The binder covers a mostly helical surface of an excisionase from Burkholderiales, along with the adjoining loops and short stretches of strand. Charged and nonpolar side chains lie close together across this patch.

Target sequence: MTNDQQYRWVKLSRHCEMTGDTPDAVHARRRKQQWTDGVQCKLGKDGNLYVNPEEWNKWVEGNQPETSHVRVA

Starting antibody Fv: VH: QVQLVQSGAEVKKPGASVKVSCKASGYTFTNYVLHWVRQAPGQGLEWMGRINARYGITKYAPRLQDRVTMTRDTSTSTVYMELSSLRSEDTAVYYCARLVSWLPDYWGQGTTVTVSS VL: DVVMTQSPLSLPVTLGQPASISCKSSQSLLLGRGENFLNWFQQRPGQSPRRLIYEASNRASGVPDRFSGSGSGTDFTLKISRVEAEDVGVYYCMQWVTAPHTFGQGTRLEIK

Computed backbone of the complex, before any changes:
């Protein structure tokens, strides 16, 4: 159904412009196997790298101090 | 309509600190990064750093890393840039900017900071 | 840091004539086979900068088609096909492949 699963893969340049990530940082994560092709990023047939925005969000959130989804008293 | 409105001009003595604000309106604040760029009188542009508004993650130019702090307040849609241990070479106009290629770019009006003895 | 070198630094041009600005980077701005991480900005007198060109060759929203960008890797060019009075200002290239992002020195375009 949802072909329009929304921009599951976003060109590296667009990802960086939205998030403040840099091309060199993304490539470094790939080289260090911190990111896995097919999960956080993938190389397209056009030679461009693409990033999955949801996986980027998960990765960032896992590397930060716990964001408060606070509970209630 | 998107606006970035910066705080007013500042005059400081060497050794002091300055904190410049940039209030965003007209878009979802947490969806975009904001950059800070400064320009000394008669000089070119210098990138100072950026802050991811959603997560508060920063990256600073190494030359300034020990003296600059960028923060944001999502409840007021405002980013702040604080530069400490001011020197005369920090005299500049300071801009905040949202730069995404598929939309018009937006720049604040600039904040003049003058550092003089 | 990636060094961005512009030439010329001063560019007087007759109205209606073309203008060309060179920008060279100390390392390649092309990643993979697809993207050159180079922007061009214009700053009119007394104004904030604005982006003209992204990814070396794409015009930003609202930028007239007399502006064009070209080049790849380390050598880039901004061209204005016919200079108009409103084009007076300083033009900067900027790399954004790595932090710190760095600008060229600027090219001041003036009408002679």
């Amino acid at each position: 159904m949802t072909n329009d699963q929304q921009y599951r893969w976003v060109k590296l340049s667009r990802h960086c412009e939205m998030t403040g990530d840099t091309p060199d940082a993304v490539h470094a994560r790939r080289r260090k196997q911190q990111w896995t092709d097919g999960v956080q990023c993938k190389l397209g047939k056009d030679g461009n790298l693409y990033v999955n925005p949801e996986e980027w969000n998960k990765w960032v959130e896992g590397n930060q101090p716990e964001t408060s989804h606070v509970r209630v008293a | 309509q998107v606006q970035l409105v910066q705080s007013g001009a500042e005059v400081k003595k060497p050794g002091a600190s300055v904190k410049v604000s940039c209030k965003a309106s007209g878009y979802t604040f947490t969806n975009y990064v904001l950059h800070w760029v400064r320009q000394a009188p008669g000089q070119g542009l210098e990138w100072m750093g950026r802050i991811n508004a959603r997560y508060g993650i920063t990256k600073y130019a190494p030359r300034l890393q020990d003296r600059v702090t960028m923060t944001r307040d999502t409840s007021t849609s405002t980013v702040y840039m604080e530069l400490s241990s001011l020197r005369s070479e920090d005299t500049a106009v300071y801009y905040c900017a949202r730069l995404v290629s598929w939309l018009p770019d937006y720049w604040g009006q600039g904040t003049t900071v003058t550092v003089s003895s | 840091d990636v060094v961005m070198t512009q030439s010329p630094l001063s560019l007087p041009v007759t109205l209606g004539q073309p203008a060309s600005i060179s920008c060279k980077s100390s390392q390649s701005l092309l990643l993979g086979r697809g993207e050159n991480f180079l922007n061009w900005f214009q700053q009119r007198p007394g104004q904030s900068p604005r982006r003209l060109i992204y990814e070396a060759s794409n015009r930003a929203s609202g930028v007239p088609d007399r502006f064009s960008g070209s080049g790849s890797g380390t050598d880039f060019t901004l061209k204005i096909s016919r200079v108009e009075a409103e084009d007076v200002g300083v033009y900067y290239c900027m790399q954004w492949v790595t932090a710190p992002h760095t600008f060229g020195q600027g090219t001041r375009l003036e009408i002679k």

Binder residues carry the label VH or VL, and unlabelled residues belong to the target. Numbering is sequential along each chain. Nothing here is measured experimentally: structures and binding effects alike are computational predictions. Each step makes replacements in the reference, which is the best design so far.

## Step 1

Q: Would you expect VH Tyr55 to Asn and VH Leu99 to Phe to help this binder engage the target?

A: No, they are predicted to hinder engagement greatly. In the reference, VH Tyr55 lies against Trp56, Val60, Glu61 and Gln64, with hydrogen bonds to Asn57, Glu61 and Gln64. VH Leu99 only grazes Glu17. The variant cannot be placed reliably, so losing the broad aromatic ring is only a plausible cause. The starting design stays.

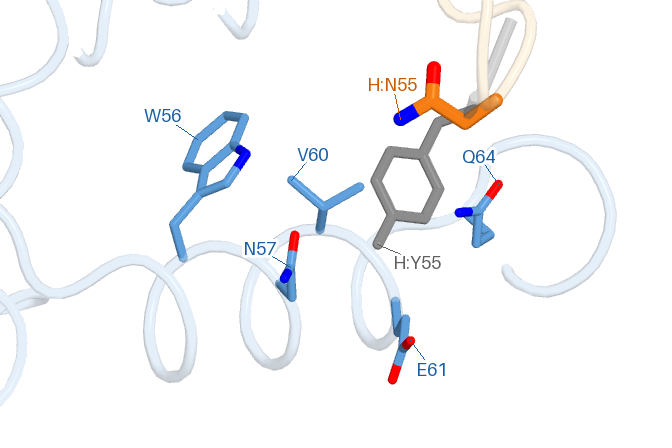
VH Tyr55 to Asn beside Trp56, Asn57, Val60 and Glu61, with the old side chain gray, the new one orange and target residues blue. In every panel, a dashed line is a polar contact in that particular model; the description keeps to bonds found in a majority of the models.

## Step 2

Q: Would the binder bind better or worse after VH Tyr32 to Val, VH Arg50 to Lys and VH Ser101 to Tyr?

A: Far worse, by prediction. VH Ser101 hydrogen-bonds to Glu17 through both backbone and side chain, VH Arg50 bonds to the Gly20 backbone, and VH Tyr32 brushes Met18. No dependable pose emerges for the variant, though tyrosine may be too bulky for the serine's place. None is kept.

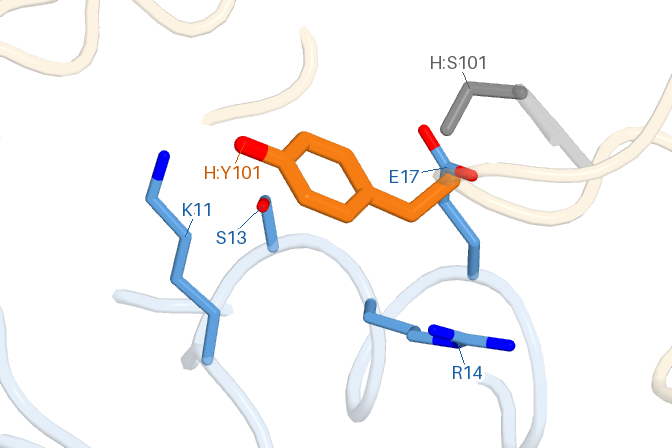
VH Ser101 to Tyr, overlaid on the reference pose near Ser13, Arg14 and Glu17.

## Step 3

Q: If the reference acquires VH Tyr55 to Asp and VL Leu31 to Tyr, which direction would binding move?

A: Sharply downward, the prediction says, and both are dropped. Aspartate would trade the ring's packing for a negative charge near Glu61, while tyrosine might crowd Pro23, where VL Leu31 rests. Without a trustworthy structure, both explanations remain inferences.

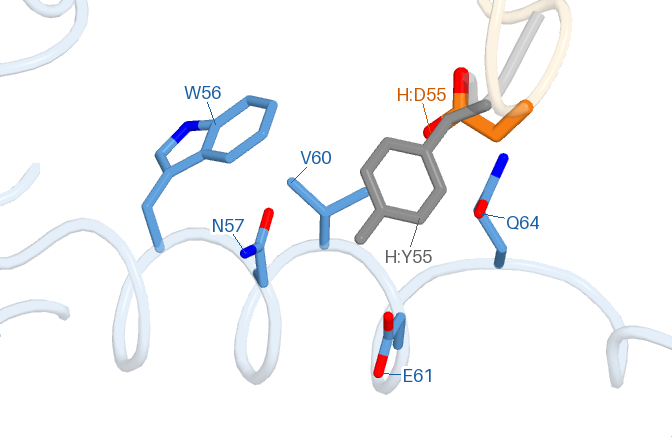
VH Tyr55 to Asp, overlaid on the reference pose near Trp56, Val60 and Glu61.

## Step 4

Q: How would VL Arg33 to Lys and VL Val97 to Ile change engagement with the target?

A: They strengthen predicted engagement. VL Lys33 still lies against Gly47, though without the arginine's backbone hydrogen bond in this model. VL Ile97 keeps the backbone bond to Asp24 but loses packing against Pro23, which VL Trp96 picks up. These exchanges do not clearly explain the gain. Both replacements enter the reference.

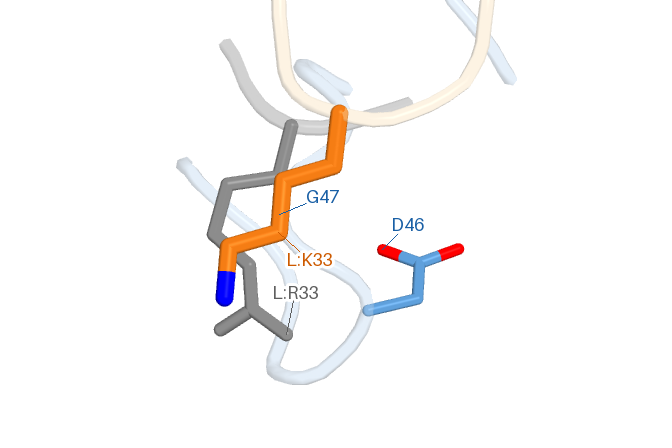
VL Arg33 to Lys beside Asp46 and Gly47.

## Step 5

Q: Are VH Ile57 to Leu, VL Gly34 to Asp and VL Ala99 to Ser likely to harm binding?

A: No, they are predicted to be beneficial. VH Leu57 reaches Trp56 as well as the isoleucine's partner, Val60. Where glycine offers only a backbone bond to Asn48, VL Asp34 hydrogen-bonds to that residue and forms a salt bridge with Lys11. VL Ser99 gives up a faint touch on Thr22.

The added packing and charge pairing may outweigh the losses elsewhere: VL Phe37 against Leu12, VL Trp96 against Pro23, and the VL Ile97 bond to Asp24. All three replacements are carried forward.

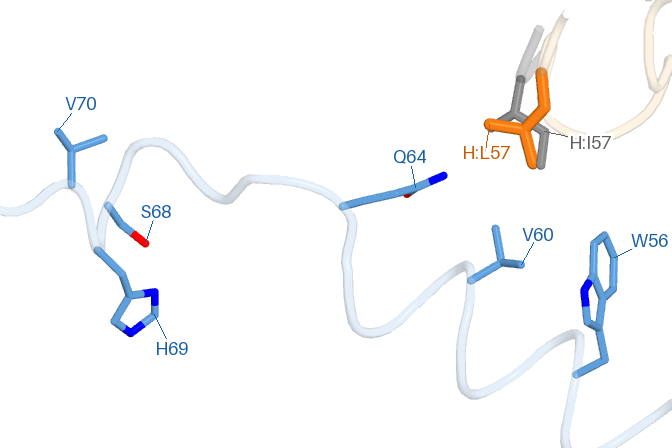
VH Ile57 to Leu beside Trp56, Val60 and Gln64.

## Step 6

Q: Would you expect VH Tyr55 to Arg and VL Glu35 to Lys to help?

A: No, they are expected to hinder engagement severely. VL Glu35 sits against Lys11 and hydrogen-bonds to the backbone and side chain of Ser13. Lysine cannot accept those bonds and might repel Lys11, while arginine removes the ring beside Trp56. The variant's placement is uncertain, and the reference stands.

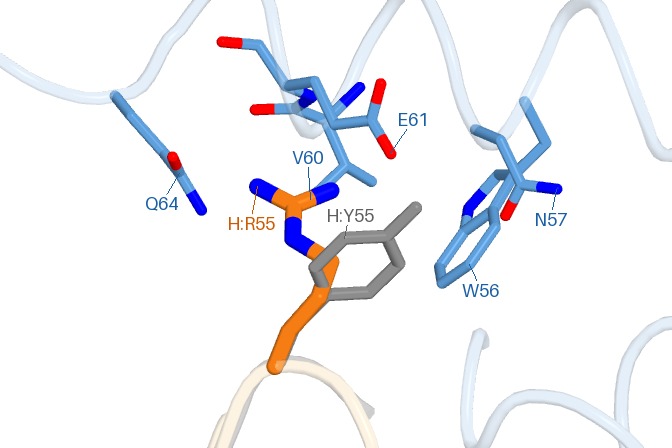
VH Tyr55 to Arg, overlaid on the reference pose near Trp56, Val60 and Glu61.

## Step 7

Q: Would binding be better or worse after VH Leu99 to Asp and VH Ser101 to Asn?

A: Much worse, as computed, with no reliable pose. Both positions face Glu17, which the leucine skims and the serine hydrogen-bonds. Aspartate could repel that carboxylate, and asparagine, though polar, may not reproduce the serine's geometry. Neither is retained.

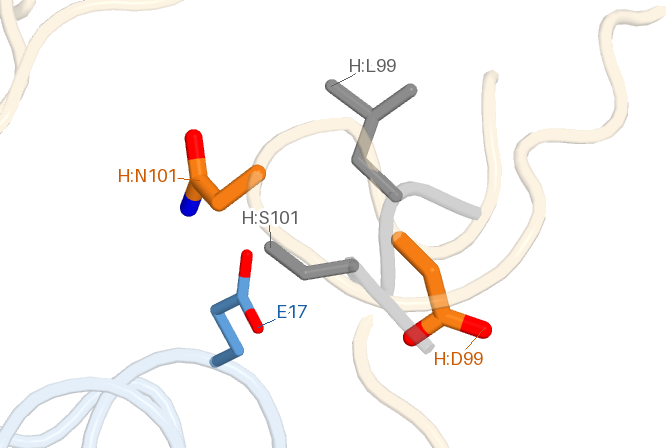
VH Ser101 to Asn and VH Leu99 to Asp, overlaid on the reference pose near Glu17.

## Step 8

Q: Suppose the reference acquires VH Asn31 to Asp, VL Glu35 to Asp and VL Trp96 to Phe. Which way would binding move?

A: Downward, in the prediction. VH Asp31 grazes Met18 just as asparagine does. VL Asp35 keeps the contacts with Lys11 and Ser13 and adds a bond to the Leu12 backbone. The smaller VL Phe96 retains Ser13 and Glu17 but loses Cys16, which VL Phe37 takes up, and VL Thr98 loses its hydrogen bond to Asp24. The losses may outweigh the new contacts, and the set is discarded.

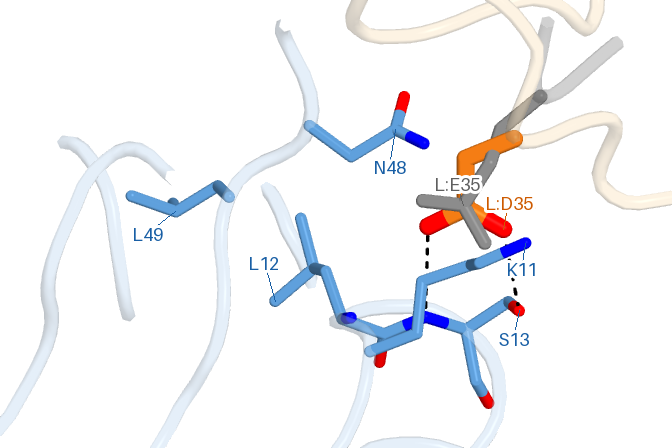
VL Glu35 to Asp beside Lys11, Leu12 and Ser13.

## Step 9

Q: How would VH Val100 to Arg and VL Gly32 to Asn change engagement?

A: They weaken modelled engagement drastically and are set aside. VH Val100 only skims Glu17, as VL Gly32 does Gly47 and Asn48, so the old contacts explain little, and the new ones cannot be resolved. Arginine may be too large despite its complementary charge, or the VL loop may need glycine's flexibility.

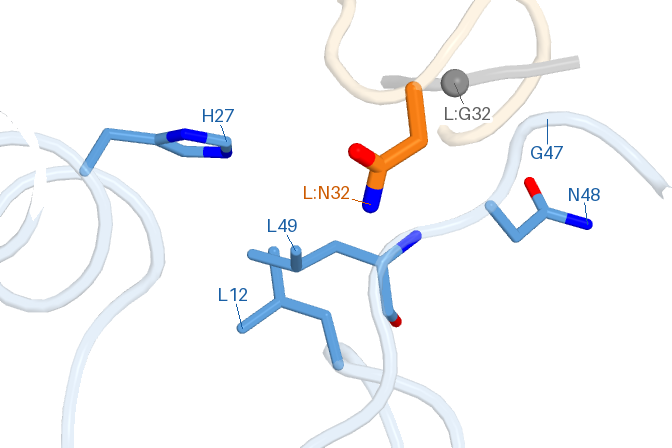
VL Gly32 to Asn beside His27, Gly47 and Asn48.

## Step 10

Q: Are VH Ser101 to Tyr, VL Glu35 to Asp and VL Ile97 to Leu likely to be harmful?

A: Yes, they are predicted to be very harmful, leaving no credible pose. Tyrosine may disrupt the serine's bonds to Glu17. However, the acid facing Ser13 also shortens and the residue brushing Pro23 changes shape, so blame cannot be assigned. The reference is unchanged.

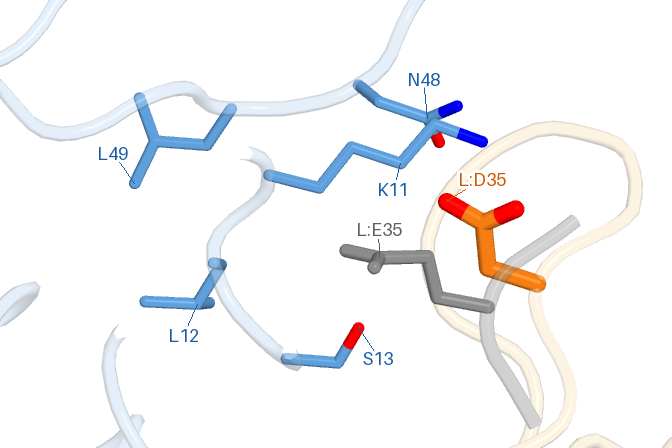
VL Glu35 to Asp, overlaid on the reference pose near Lys11, Leu12 and Ser13.

## Step 11

Q: Would you expect VH Tyr32 to Phe, VH Tyr55 to Val and VH Leu99 to Asn to help?

A: No, the prediction is that they hinder engagement. VH Phe32 preserves packing against Met18, and VH Asn99 still just reaches Glu17. VH Val55 holds on to Val60 alone, losing the packing against Trp56 and Glu61 and the bonds to Asn57 and Glu61. This suggests that a small nonpolar side chain does only part of tyrosine's job. None is adopted.

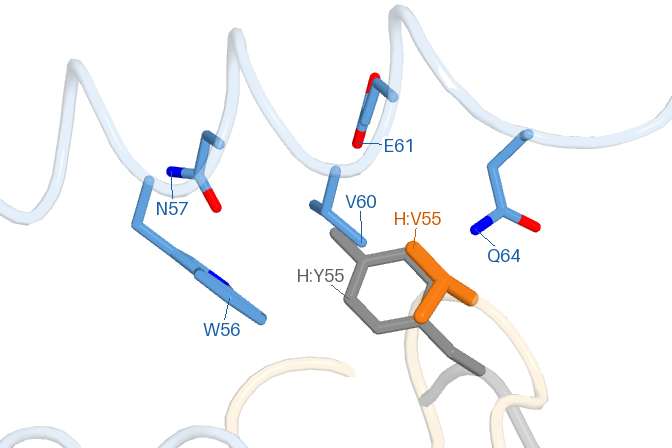
VH Tyr55 to Val beside Trp56, Asn57, Val60 and Glu61.

## Step 12

Q: Would the binder bind better or worse after VH Leu103 to Tyr and VL Ile97 to Val?

A: Better, by prediction. Isoleucine merely brushes Pro23, whereas the restored VL Val97 recovers the backbone bond to Asp24. Neither side chain at VH 103 contacts the target steadily, so any effect there is presumably indirect.

Elsewhere, VH Val100 settles against Glu17, VL Leu31 against His27 and VL Phe37 against Leu12, while VH Tyr32 loses its Met18 packing and VL Asp34 its salt bridge. The loops may fit better overall. Both replacements join the reference.

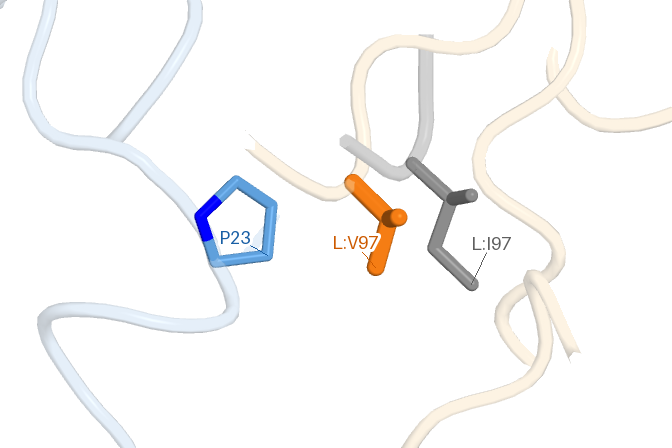
VL Ile97 to Val beside Pro23.

## Step 13

Q: If the reference takes on VH Trp102 to Tyr, VL Asp34 to His and VL Glu35 to Leu, where would binding go?

A: Steeply downward, as modelled. VH Trp102 spans Arg14, Glu17 and Met18, which a smaller ring may cover poorly. Histidine could disturb the bonds to Asn48, and a leucine side chain cannot hydrogen-bond to Ser13. No convincing structure separates these possibilities, and all three are dropped.

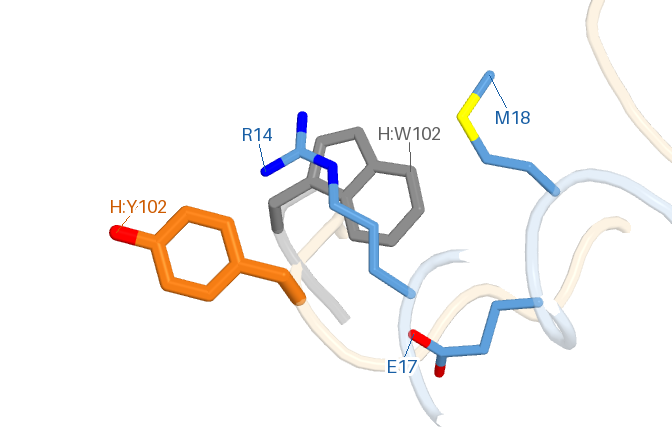
VH Trp102 to Tyr, overlaid on the reference pose near Arg14, Glu17 and Met18.

## Step 14

Q: How would VH Ser101 to Lys and VL Ser99 to Leu change engagement?

A: They greatly weaken predicted engagement. VH Lys101 keeps the backbone bond to Glu17, lies along that residue and bonds to Ser13, but the serine's side-chain bond is gone and no salt bridge replaces it. VL Leu99 turns a faint touch on Thr22 into packing. Meanwhile VH Val100 and VH Trp102 lose their packing against Glu17, as does VL Trp96 against Pro23, suggesting that added bulk displaces neighbours. Neither is kept.

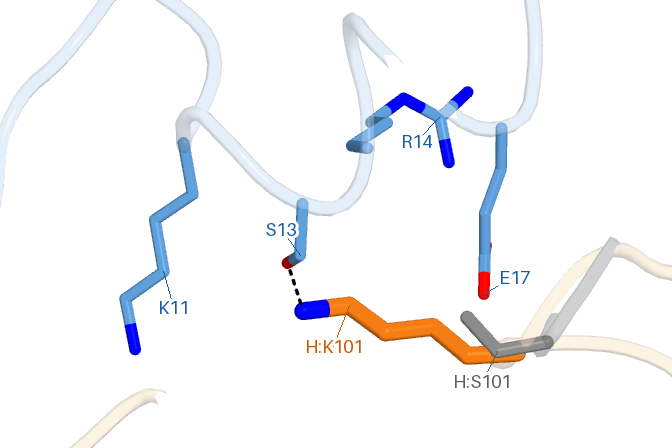
VH Ser101 to Lys beside Ser13, Arg14 and Glu17.

## Step 15

Q: Are VL Leu31 to Tyr, VL Glu35 to Asn and VL Glu55 to Asn likely to harm binding?

A: Yes, severe harm is predicted. Both glutamates hydrogen-bond to Ser13 near the positive Lys11, and asparagine has neither their reach nor their charge. Tyrosine may also fit badly where VL Leu31 meets Pro23 and His27. The pose is too uncertain to confirm either idea, and the reference holds.

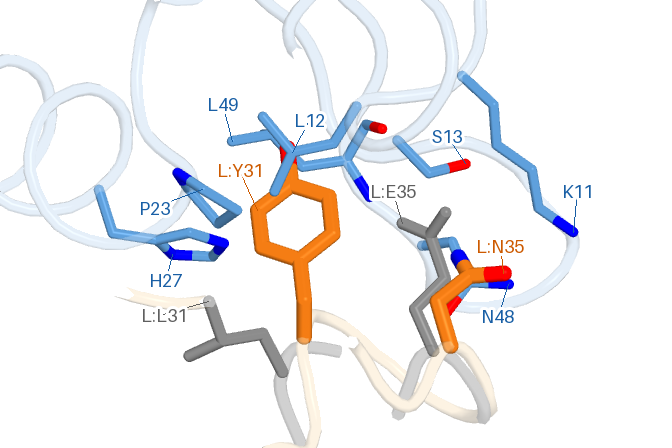
VL Leu31 to Tyr and VL Glu35 to Asn, overlaid on the reference pose near Lys11, Ser13, Pro23 and His27.

## Step 16

Q: Would you expect VL Val97 to Leu and VL Thr98 to Ser to help?

A: No, they are expected to hinder engagement. VL Leu97 keeps the backbone bond to Asp24 and gains packing against Pro23, but VL Trp96 loses its own. VL Ser98 touches Asp24 without threonine's hydrogen bond, perhaps because the missing methyl group helps orient the hydroxyl. Both are left behind.

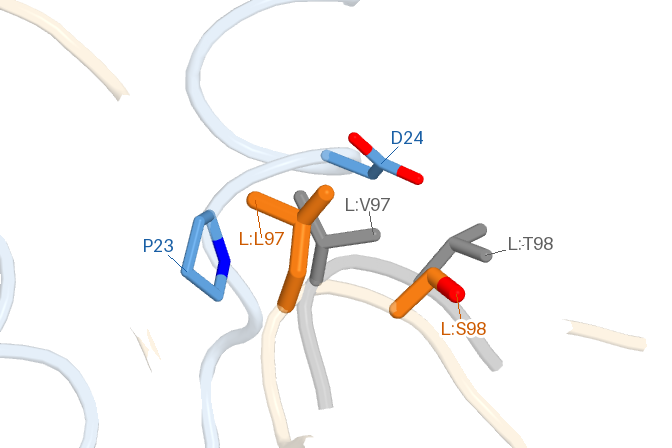
VL Val97 to Leu and VL Thr98 to Ser beside Pro23 and Asp24.

## What the target favors

The best design comes from step 12 and is predicted to bind far better than the start, with a confidently modelled interface. It carries VH Ile57 to Leu, VH Leu103 to Tyr, VL Arg33 to Lys, VL Gly34 to Asp and VL Ala99 to Ser.

Final sequence: VH: QVQLVQSGAEVKKPGASVKVSCKASGYTFTNYVLHWVRQAPGQGLEWMGRINARYGLTKYAPRLQDRVTMTRDTSTSTVYMELSSLRSEDTAVYYCARLVSWYPDYWGQGTTVTVSS VL: DVVMTQSPLSLPVTLGQPASISCKSSQSLLLGKDENFLNWFQQRPGQSPRRLIYEASNRASGVPDRFSGSGSGTDFTLKISRVEAEDVGVYYCMQWVTSPHTFGQGTRLEIK

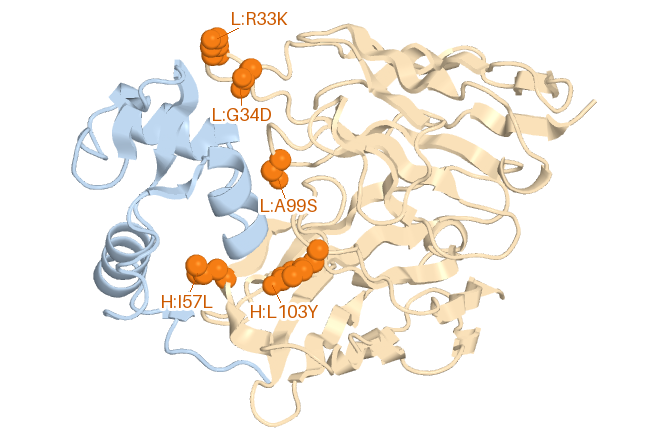
The whole final complex, with the target pale blue, the binder pale orange and side chains that differ from the start as orange spheres.

Because replacements always come in groups, preferences at single positions are inferences. In VH, the predictions favor a small hydrogen-bond donor, VH Ser101, facing Glu17, with the broad ring of VH Trp102 alongside. At the helix bearing Trp56 and Val60, they favor VH Tyr55, which both packs and hydrogen-bonds, supported by the nonpolar VH Leu57. VH Arg50 and VH Asn52 supply bonds to the target's backbone.

In VL, they favor acidic hydrogen-bond acceptors at positions 34, 35 and 55, around Lys11, Ser13 and Asn48. VL Leu31, VL Phe37 and VL Trp96 give Pro23 nonpolar cover, while the VL Val97 backbone and VL Thr98 hydroxyl hold Asp24.

The predictions argue against enlarging VH Ser101, removing the ring at VH 55, or giving up the negative charge at VL 35. They also disfavor the designs that put a long positive side chain beside Glu17, where fit appears to matter more than opposite charge.